The target is a colicin D domain-containing protein from Mycobacteriales, and this sequence may be one domain of it: MIDEVPLQTDLRQIEEKYSQHAEDFGVTDPRGRAGFGNFDRALKQFVDDPATMHIQGTFRGQPAILNYNPDSGLCVIQKPDGTFISGWKLSPEQTHNVLTRGSL
The starting binder is an antibody Fv, heavy-chain variable domain first, then light-chain: VH: QVQLVESGGGVVQPGRSLRLSCAASGFTSRNPLMHWVRQAPGKGLEWVALIIDEEGLTYYADSVKGRFTISRDNSKNTVYLQVNTLRAEDTALYYCARPNPRLRYGVLDGLGYWGQGTLVTVSS VL: QSVLTQPPSVSAAPGQMVTISCSGSSSNIGRKGVSWYQHLPGTAPKLLIYDNNKRPSGIPDRFSGSKSGTSVTLGITGLQTGDEADYYCGTGGSDIPAVVFGGGTKLTVL

Modelled complex:
């Protein structure tokens, strides 16, 4: 059985990443409690999607899980303990780096 | 059940072309990435090409660059390999293959699903 | 010439144990996970091992993998005549996200 690392989010990180990245995950609500809740839910559903690959790699030189979905081009990054870092739609160069070096 | 089925192989003269198809079924994703891998008679497995998404993020082995084009039709859940300017050394059994995304925490190094292969014979 | 080096053949008797090596470099095996494939004549290749030592569901535990530095090893215990096949190691490419295969090892069960 493969270890499951659930995505762990906190409101501060959700708020910090919302304006930059929520639309990538289909969340278009105005900034506020409902939008933050929808973003949190979308991130967790993304990581749990059966098509999402869970790549053990690095983010800015630190160990990380890169949850990459080739269907959408989206990636959600978490620490090895599950803590949400960020997520967005990868550029072609970022996709290349994830798939060759496991790094962002 | 996940299934990959290749087709389009045949016997052709050098310099000619074929289009190989890889029909996918049973996947939850509409746009799974797909590799092509070939095996020439008496030889080992050789990676050929990869398509990641419809927008054309594609990669090719040096031995086929400029001659082969990988593409997809997501409405048919099918990946194609257009094999042009065929040479005798392109004679091989061509497989499509892809990672199994249910293999969590793995690096993209494991091809968990394979088709049965389609044979291309380049003969003059 | 393959970037990943495997012995061309190995053999052992039924019930015995065999190992198959796959040697690479710091830029591939030294940094990346390695997969192993069984290729029985007339069938599609089958993934036996991924990420150096993990088995997909349905692969018996008599197949094992290990890694040391720039080399990996597939171990097969309790050899059966049905294990007679070609075995390939594979890893991710350095410059492109290819799967780079070793040259293959033919296992004969005598």

Residue numbers simply count along each chain, so they are not a standard antibody numbering. Every pose and every effect on binding that I describe is the output of a structure prediction model; nothing here has been tested in a laboratory.

Let's look at the site. On the target, the binder meets four stretches: the N-terminal loop at I2, D3, E4 and V5; a strand around M53 to Q56, with P50 to T52 leading into it; the loop P70, D71 and S72; and the C-terminal helix, with T95, H96, L99 and T100. So there are acidic side chains at D3, E4 and D71, and greasy patches at I2, P70 and L99.

In the starting model the heavy-chain does most of the work. In CDR-H1, L33 sits against P70. In CDR-H2, I52 covers L99, L57 covers T95, and Y59 hydrogen-bonds to H96. In CDR-H3, R104 forms a salt bridge with E4 and also reaches H54, while L103 touches I2 and L108 touches L99. The light-chain covers the end of the helix: K32 hydrogen-bonds to the backbone of T100, the backbone of D95 bonds to H96, and P97 rests on L99 and T100.

Each variant is compared with the parent sequence, meaning the best design so far. For each one, try to guess the outcome as soon as you hear the substitution.

## Variant 1: light-chain I96F

We begin in CDR-L3, with light-chain I96F. Predicted affinity decreases sharply, and the parent sequence stays as it is. In the parent, I96 only grazes the target's H96 and T100. With phenylalanine there, the model no longer settles on a trustworthy placement, so there are no new contacts to read. A likely reason is size: the aromatic ring is bulkier than isoleucine, at a spot close to the helix end.

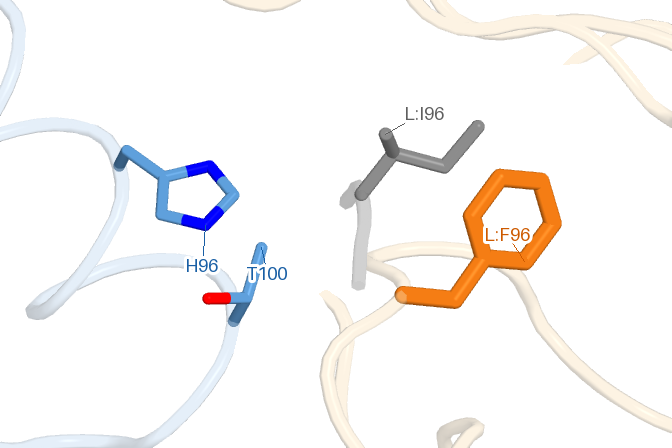
Light-chain I96F beside target residues H96 and T100, with the old side chain in gray, the new one in orange and the target in blue. In every panel, a dashed line is a polar contact in that particular model; a bond that most other predictions lack is treated as absent in the text.

## Variant 2: heavy-chain Y59V

Now CDR-H2, and heavy-chain Y59V. Here too there is a large decrease in predicted affinity, and the substitution is dropped. Y59 hydrogen-bonds to the target's H96 in the parent. Valine has no polar group in its side chain, so it cannot make that bond, which probably accounts for at least part of the loss. The modelled complex also becomes too uncertain to show what V59 does instead.

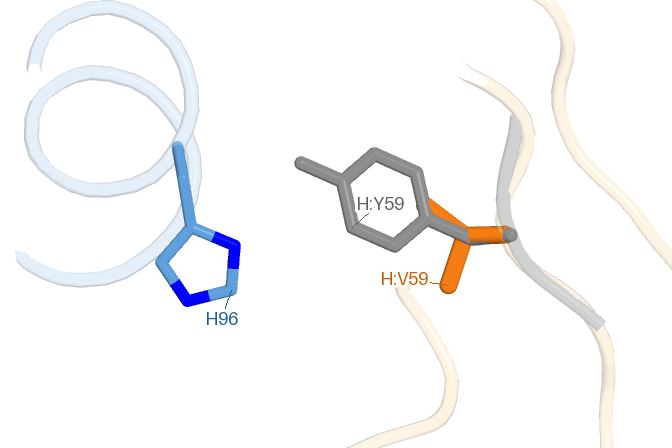
Heavy-chain Y59V near target residue H96, with the variant laid onto the earlier design's pose.

## Variant 3: light-chain P97R

Back in CDR-L3, the substitution is light-chain P97R. Predicted affinity decreases by a wide margin, so the parent sequence is unchanged. P97 is a small, nonpolar contact against L99 and T100 on the helix. Arginine is long and charged, and it plausibly suits that snug, partly greasy surface badly. Once more the prediction gives no dependable pose for the variant.

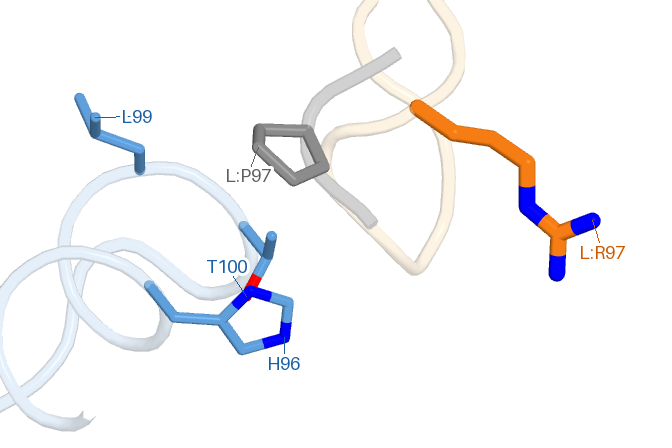
Light-chain P97R near target residues H96, L99 and T100.

## Variant 4: light-chain G93F

Staying in the same loop, we try light-chain G93F. Predicted affinity decreases, though less drastically than in the variants so far, and G93 is kept. The glycine has only a marginal contact with T100, so little direct binding is at stake. The model loses confidence in the placement when phenylalanine comes in. The contacts alone don't explain the drop; the bulk of the ring is a reasonable suspect.

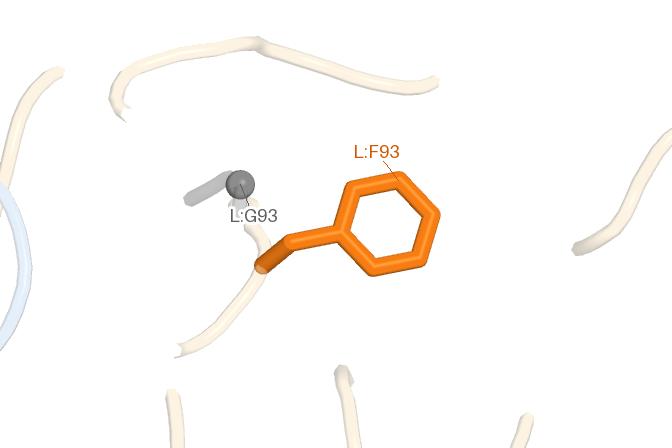
Light-chain G93F, where no target residue is close enough to be drawn.

## Variant 5: light-chain G93L

Same position, different side chain: light-chain G93L. Predicted affinity holds about level, and the parent sequence carries on. L93 keeps the same marginal contact with T100 that glycine has. Set beside G93F, this suggests that position 93 can take some added bulk, but not a large aromatic ring.

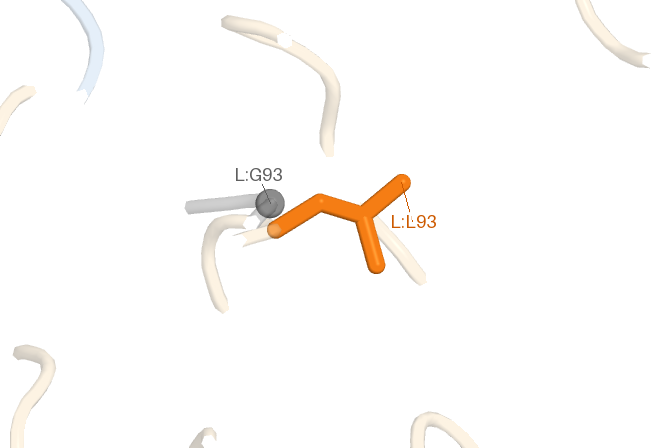
Light-chain G93L, where no target residue is close enough to be drawn.

## Variant 6: heavy-chain T28A

We cross to CDR-H1 for heavy-chain T28A. Predicted affinity is essentially unchanged, and the substitution is not carried forward. T28 has no lasting contact with the target, while A28 settles against P50. Elsewhere, heavy-chain V107 picks up a contact with L99. These extra contacts look good on paper, yet they bring no predicted benefit, perhaps because alanine offers so little surface.

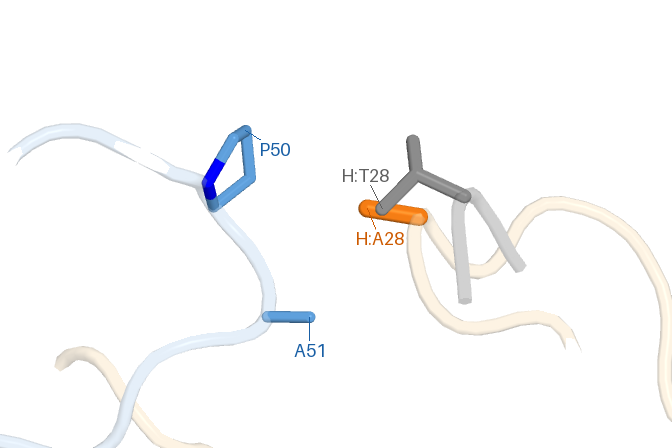
Heavy-chain T28A near target residues P50 and A51.

## Variant 7: heavy-chain L103Y

In CDR-H3, the substitution is heavy-chain L103Y. Predicted affinity stays roughly where it was, so L103 remains. The leucine rests on I2 in the target's N-terminal loop, one greasy side chain on another. The tyrosine loses that contact, but heavy-chain V107 now reaches L99. One nonpolar contact may be making up for the other.

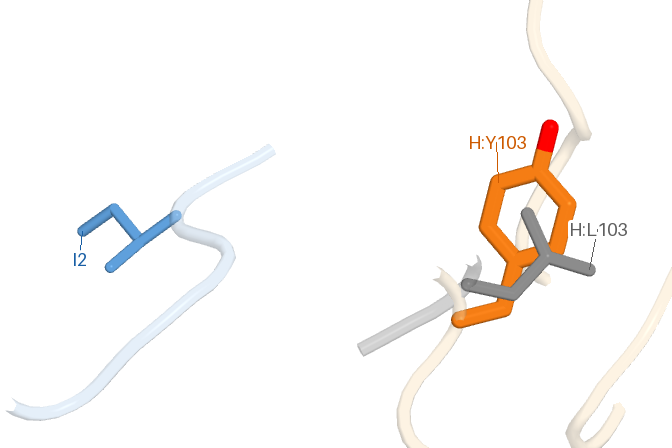
Heavy-chain L103Y near target residue I2.

## Variant 8: heavy-chain E54A

Next is CDR-H2, with heavy-chain E54A. Predicted affinity increases, and A54 joins the parent sequence. The glutamate makes no steady contact with the target. The alanine sits against S72, and its backbone hydrogen-bonds with the backbone of P70. The target's acidic D71 lies between those two residues, so removing a negative charge from the binder here probably helps.

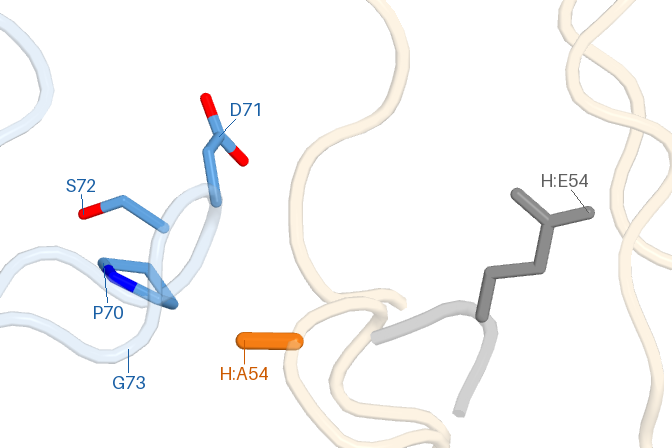
Heavy-chain E54A near target residues P70, D71, S72 and G73, with the old binder laid onto the new pose.

## Variant 9: heavy-chain L108N

With A54 in place, we return to CDR-H3 for heavy-chain L108N. There is no real change in predicted affinity, and L108 stays. Leucine makes a nonpolar contact with L99 on the target's helix; asparagine, which is polar, keeps only a trace of it. You might expect a penalty, but none appears. Other residues, such as heavy-chain I52, also cover L99, which may cushion the loss.

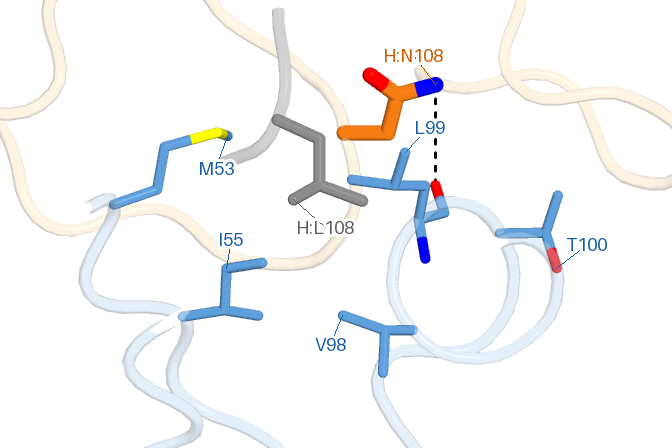
Heavy-chain L108N near target residues M53, I55, V98, L99 and T100.

## Variant 10: heavy-chain P101R

A few residues earlier in the same loop comes heavy-chain P101R. Predicted affinity decreases, and proline is retained. P101 sits against A51, whereas R101 has only a slight contact with P50. Heavy-chain R104 gains contact with E4, including a salt bridge, but heavy-chain Y105 loses Q56. The new salt bridge evidently doesn't pay for the change. A long charged side chain is probably a poor match for the small, nonpolar A51.

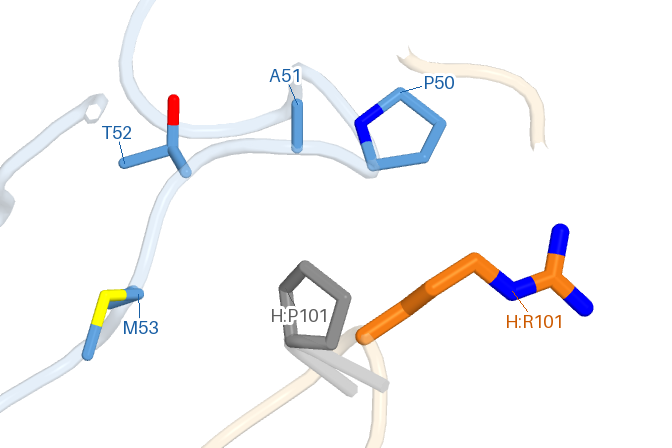
Heavy-chain P101R near target residues P50, A51, T52 and M53.

## Variant 11: light-chain K54Y

Over to CDR-L2 and light-chain K54Y. Predicted affinity is much the same as before, and the lysine stays. In the current parent, K54 forms a salt bridge with D3, and tyrosine, being uncharged, cannot. Y54 finds no steady partner of its own. Meanwhile heavy-chain L33 and P99 both gain contact with M53, which may offset the lost charge pair.

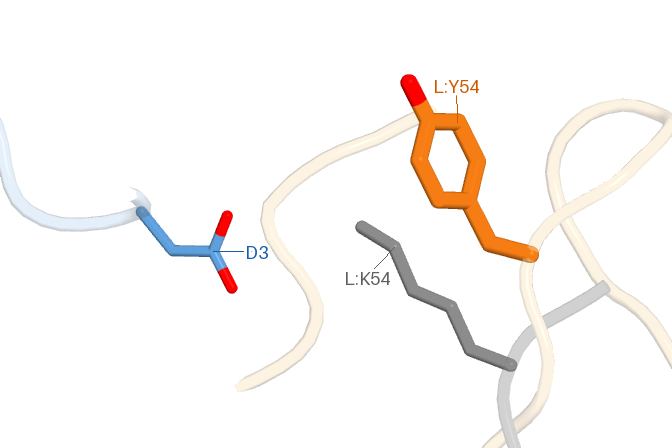
Light-chain K54Y near target residue D3.

## Variant 12: heavy-chain Y105G

In CDR-H3 again, the substitution is heavy-chain Y105G, which removes a whole side chain. Predicted affinity increases, and G105 enters the parent sequence alongside A54. The tyrosine lies over H54 and Q56; the glycine hardly meets either. In exchange, heavy-chain A54 reaches D71, E55 reaches T95 and P99 reaches M53. Perhaps the smaller residue lets the neighboring loops sit closer, though the contacts don't prove it.

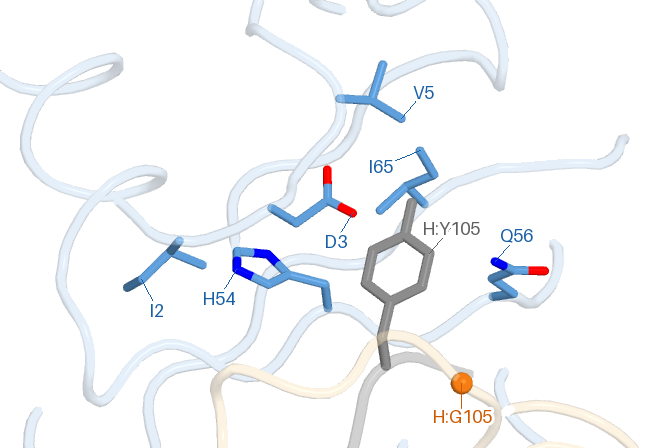
Heavy-chain Y105G near target residues I2, D3, V5, H54, Q56 and I65.

## Variant 13: heavy-chain R104Y

Next door is heavy-chain R104Y. Predicted affinity decreases, and R104 is kept. Arginine contacts E4 and H54, with a hydrogen bond to H54. Tyrosine touches more residues, namely I2, D3, E4 and H54, but has no hydrogen bond. Heavy-chain E55 gains a salt bridge with K89 yet loses T95, and A54 lets go of D71 and S72. The likeliest reason is charge: arginine is positive beside the acidic D3 and E4, and tyrosine is neutral.

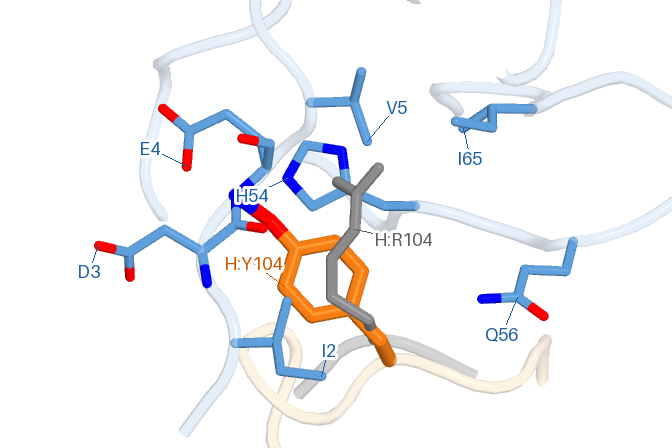
Heavy-chain R104Y near target residues I2, D3, E4, V5, H54, Q56 and I65.

## Variant 14: heavy-chain A54I

We revisit CDR-H2 position 54 with heavy-chain A54I. Predicted affinity increases, and I54 replaces A54 in the parent sequence. Both side chains rest on D71 and S72. The backbone hydrogen bond with P70 no longer appears, so the gain comes despite a lost bond. Isoleucine is larger and still uncharged, so it probably covers more of this loop.

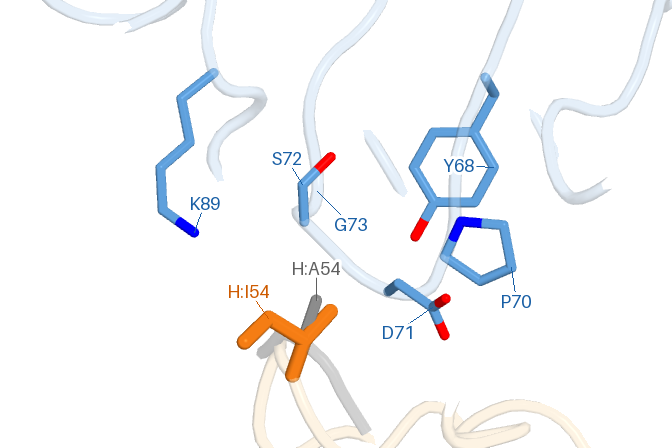
Heavy-chain A54I near target residues Y68, P70, D71, S72, G73 and K89.

## Variant 15: light-chain S94V

Back on the light-chain, in CDR-L3, we have S94V. Predicted affinity barely moves, and the serine stays. Either residue only brushes T100. Further off, the backbone of heavy-chain N31 gains a hydrogen bond to D71, while heavy-chain L108 loses its contact with L99. With so little contact at position 94 itself, a flat result is unsurprising.

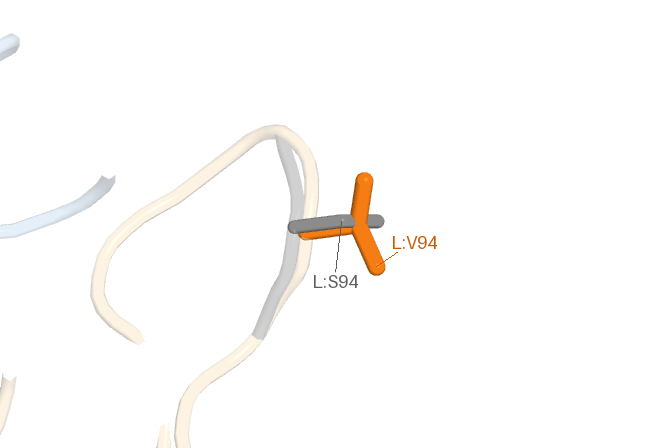
Light-chain S94V, where no target residue is close enough to be drawn.

## Variant 16: heavy-chain E55D

In CDR-H2, the substitution is heavy-chain E55D, which keeps the charge and shortens the side chain. Predicted affinity decreases, and E55 remains. Glutamate reaches T95 on the helix; aspartate makes no steady contact, most simply because it is shorter. The whole pose also shifts. Heavy-chain R30 and P32 find new partners, but L33 loses P70 and I54 loses S72, so the drop may not come from position 55 alone.

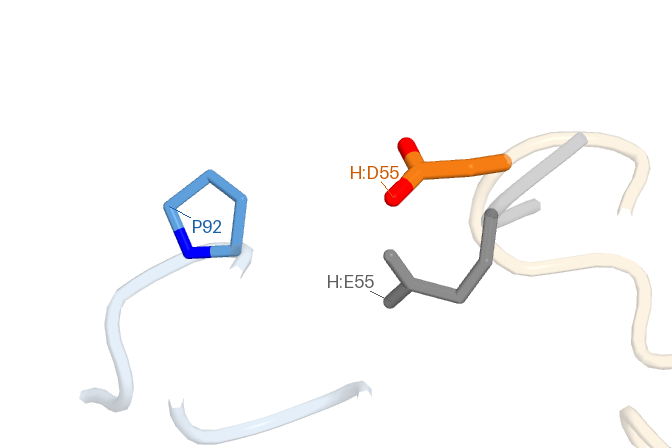
Heavy-chain E55D near target residue P92, with the old binder laid onto the new pose.

## Variant 17: heavy-chain G105Y

This one puts a tyrosine back into CDR-H3: heavy-chain G105Y. Predicted affinity decreases, and G105 stays. On contacts alone you would pick the tyrosine. It touches D3, E4, V5, H54 and I65, and it hydrogen-bonds to the backbone of V5, while glycine hardly touches anything. The contacts therefore don't explain the result, but it agrees with Y105G: glycine is preferred here with either alanine or isoleucine at position 54.

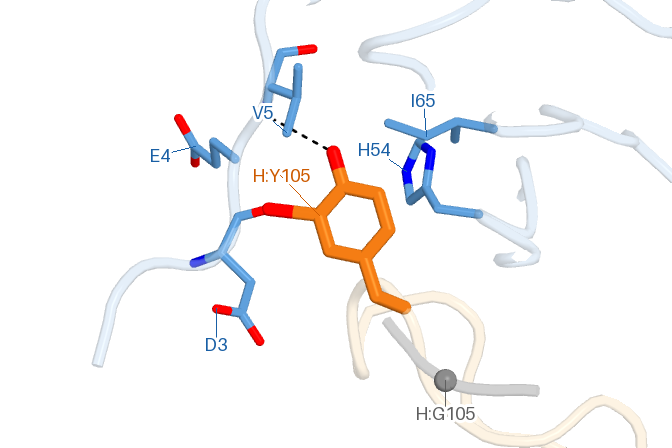
Heavy-chain G105Y near target residues D3, E4, V5, H54 and I65.

## The best design

The best design overall is the parent sequence as it now stands, with two differences from the start, both in the heavy-chain: I54 in place of E54, and G105 in place of Y105. Its predicted affinity is far higher than that of the starting design, and its modelled interface is confident. The full sequence, heavy-chain first: VH: QVQLVESGGGVVQPGRSLRLSCAASGFTSRNPLMHWVRQAPGKGLEWVALIIDIEGLTYYADSVKGRFTISRDNSKNTVYLQVNTLRAEDTALYYCARPNPRLRGGVLDGLGYWGQGTLVTVSS VL: QSVLTQPPSVSAAPGQMVTISCSGSSSNIGRKGVSWYQHLPGTAPKLLIYDNNKRPSGIPDRFSGSKSGTSVTLGITGLQTGDEADYYCGTGGSDIPAVVFGGGTKLTVL

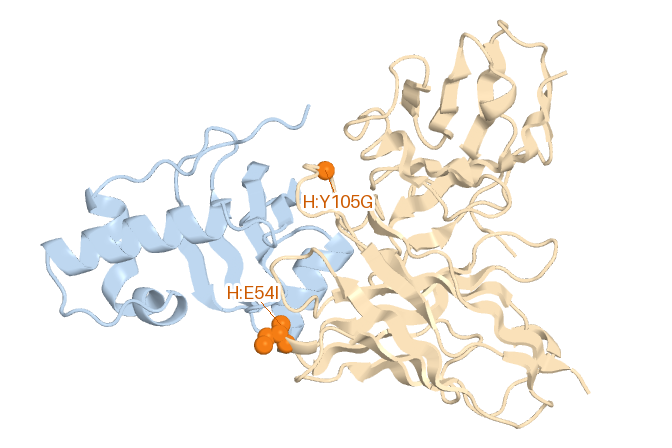
The whole final complex, with the target in pale blue, the binder in pale orange and the side chains that differ from the start as orange spheres.

## What this target wants from a binder

Start with the loop at P70, D71 and S72. The predictions favor an uncharged, nonpolar side chain at heavy-chain 54, with isoleucine ahead of alanine and alanine ahead of glutamate. Avoid a negative charge beside D71.

Facing the acidic N-terminal loop and H54, they favor arginine at heavy-chain 104; tyrosine touches more there and still does worse. At its neighbor, heavy-chain 105, they favor glycine over tyrosine, a reminder that more contacts need not mean tighter predicted binding.

Along the C-terminal helix, keep the tyrosine at heavy-chain 59, which can hydrogen-bond to H96, and the glutamate at heavy-chain 55, which is long enough to reach T95. The case for E55 is softer, because the pose moved when it was changed. In CDR-L3, keep the compact P97 and I96, and avoid phenylalanine at 93 and 96 and arginine at 97. Near A51, heavy-chain P101 is likewise favored over arginine.

Other positions look forgiving for the changes tried: heavy-chain 28, 103 and 108, and light-chain 54 and 94, along with leucine at light-chain 93. Even the salt bridge from light-chain K54 to D3 can go at no clear predicted cost.

In short, the predictions favor nonpolar cover over the P70 to S72 loop, positive charge by D3 and E4, a hydrogen bond to H96, and small side chains where the loops come close.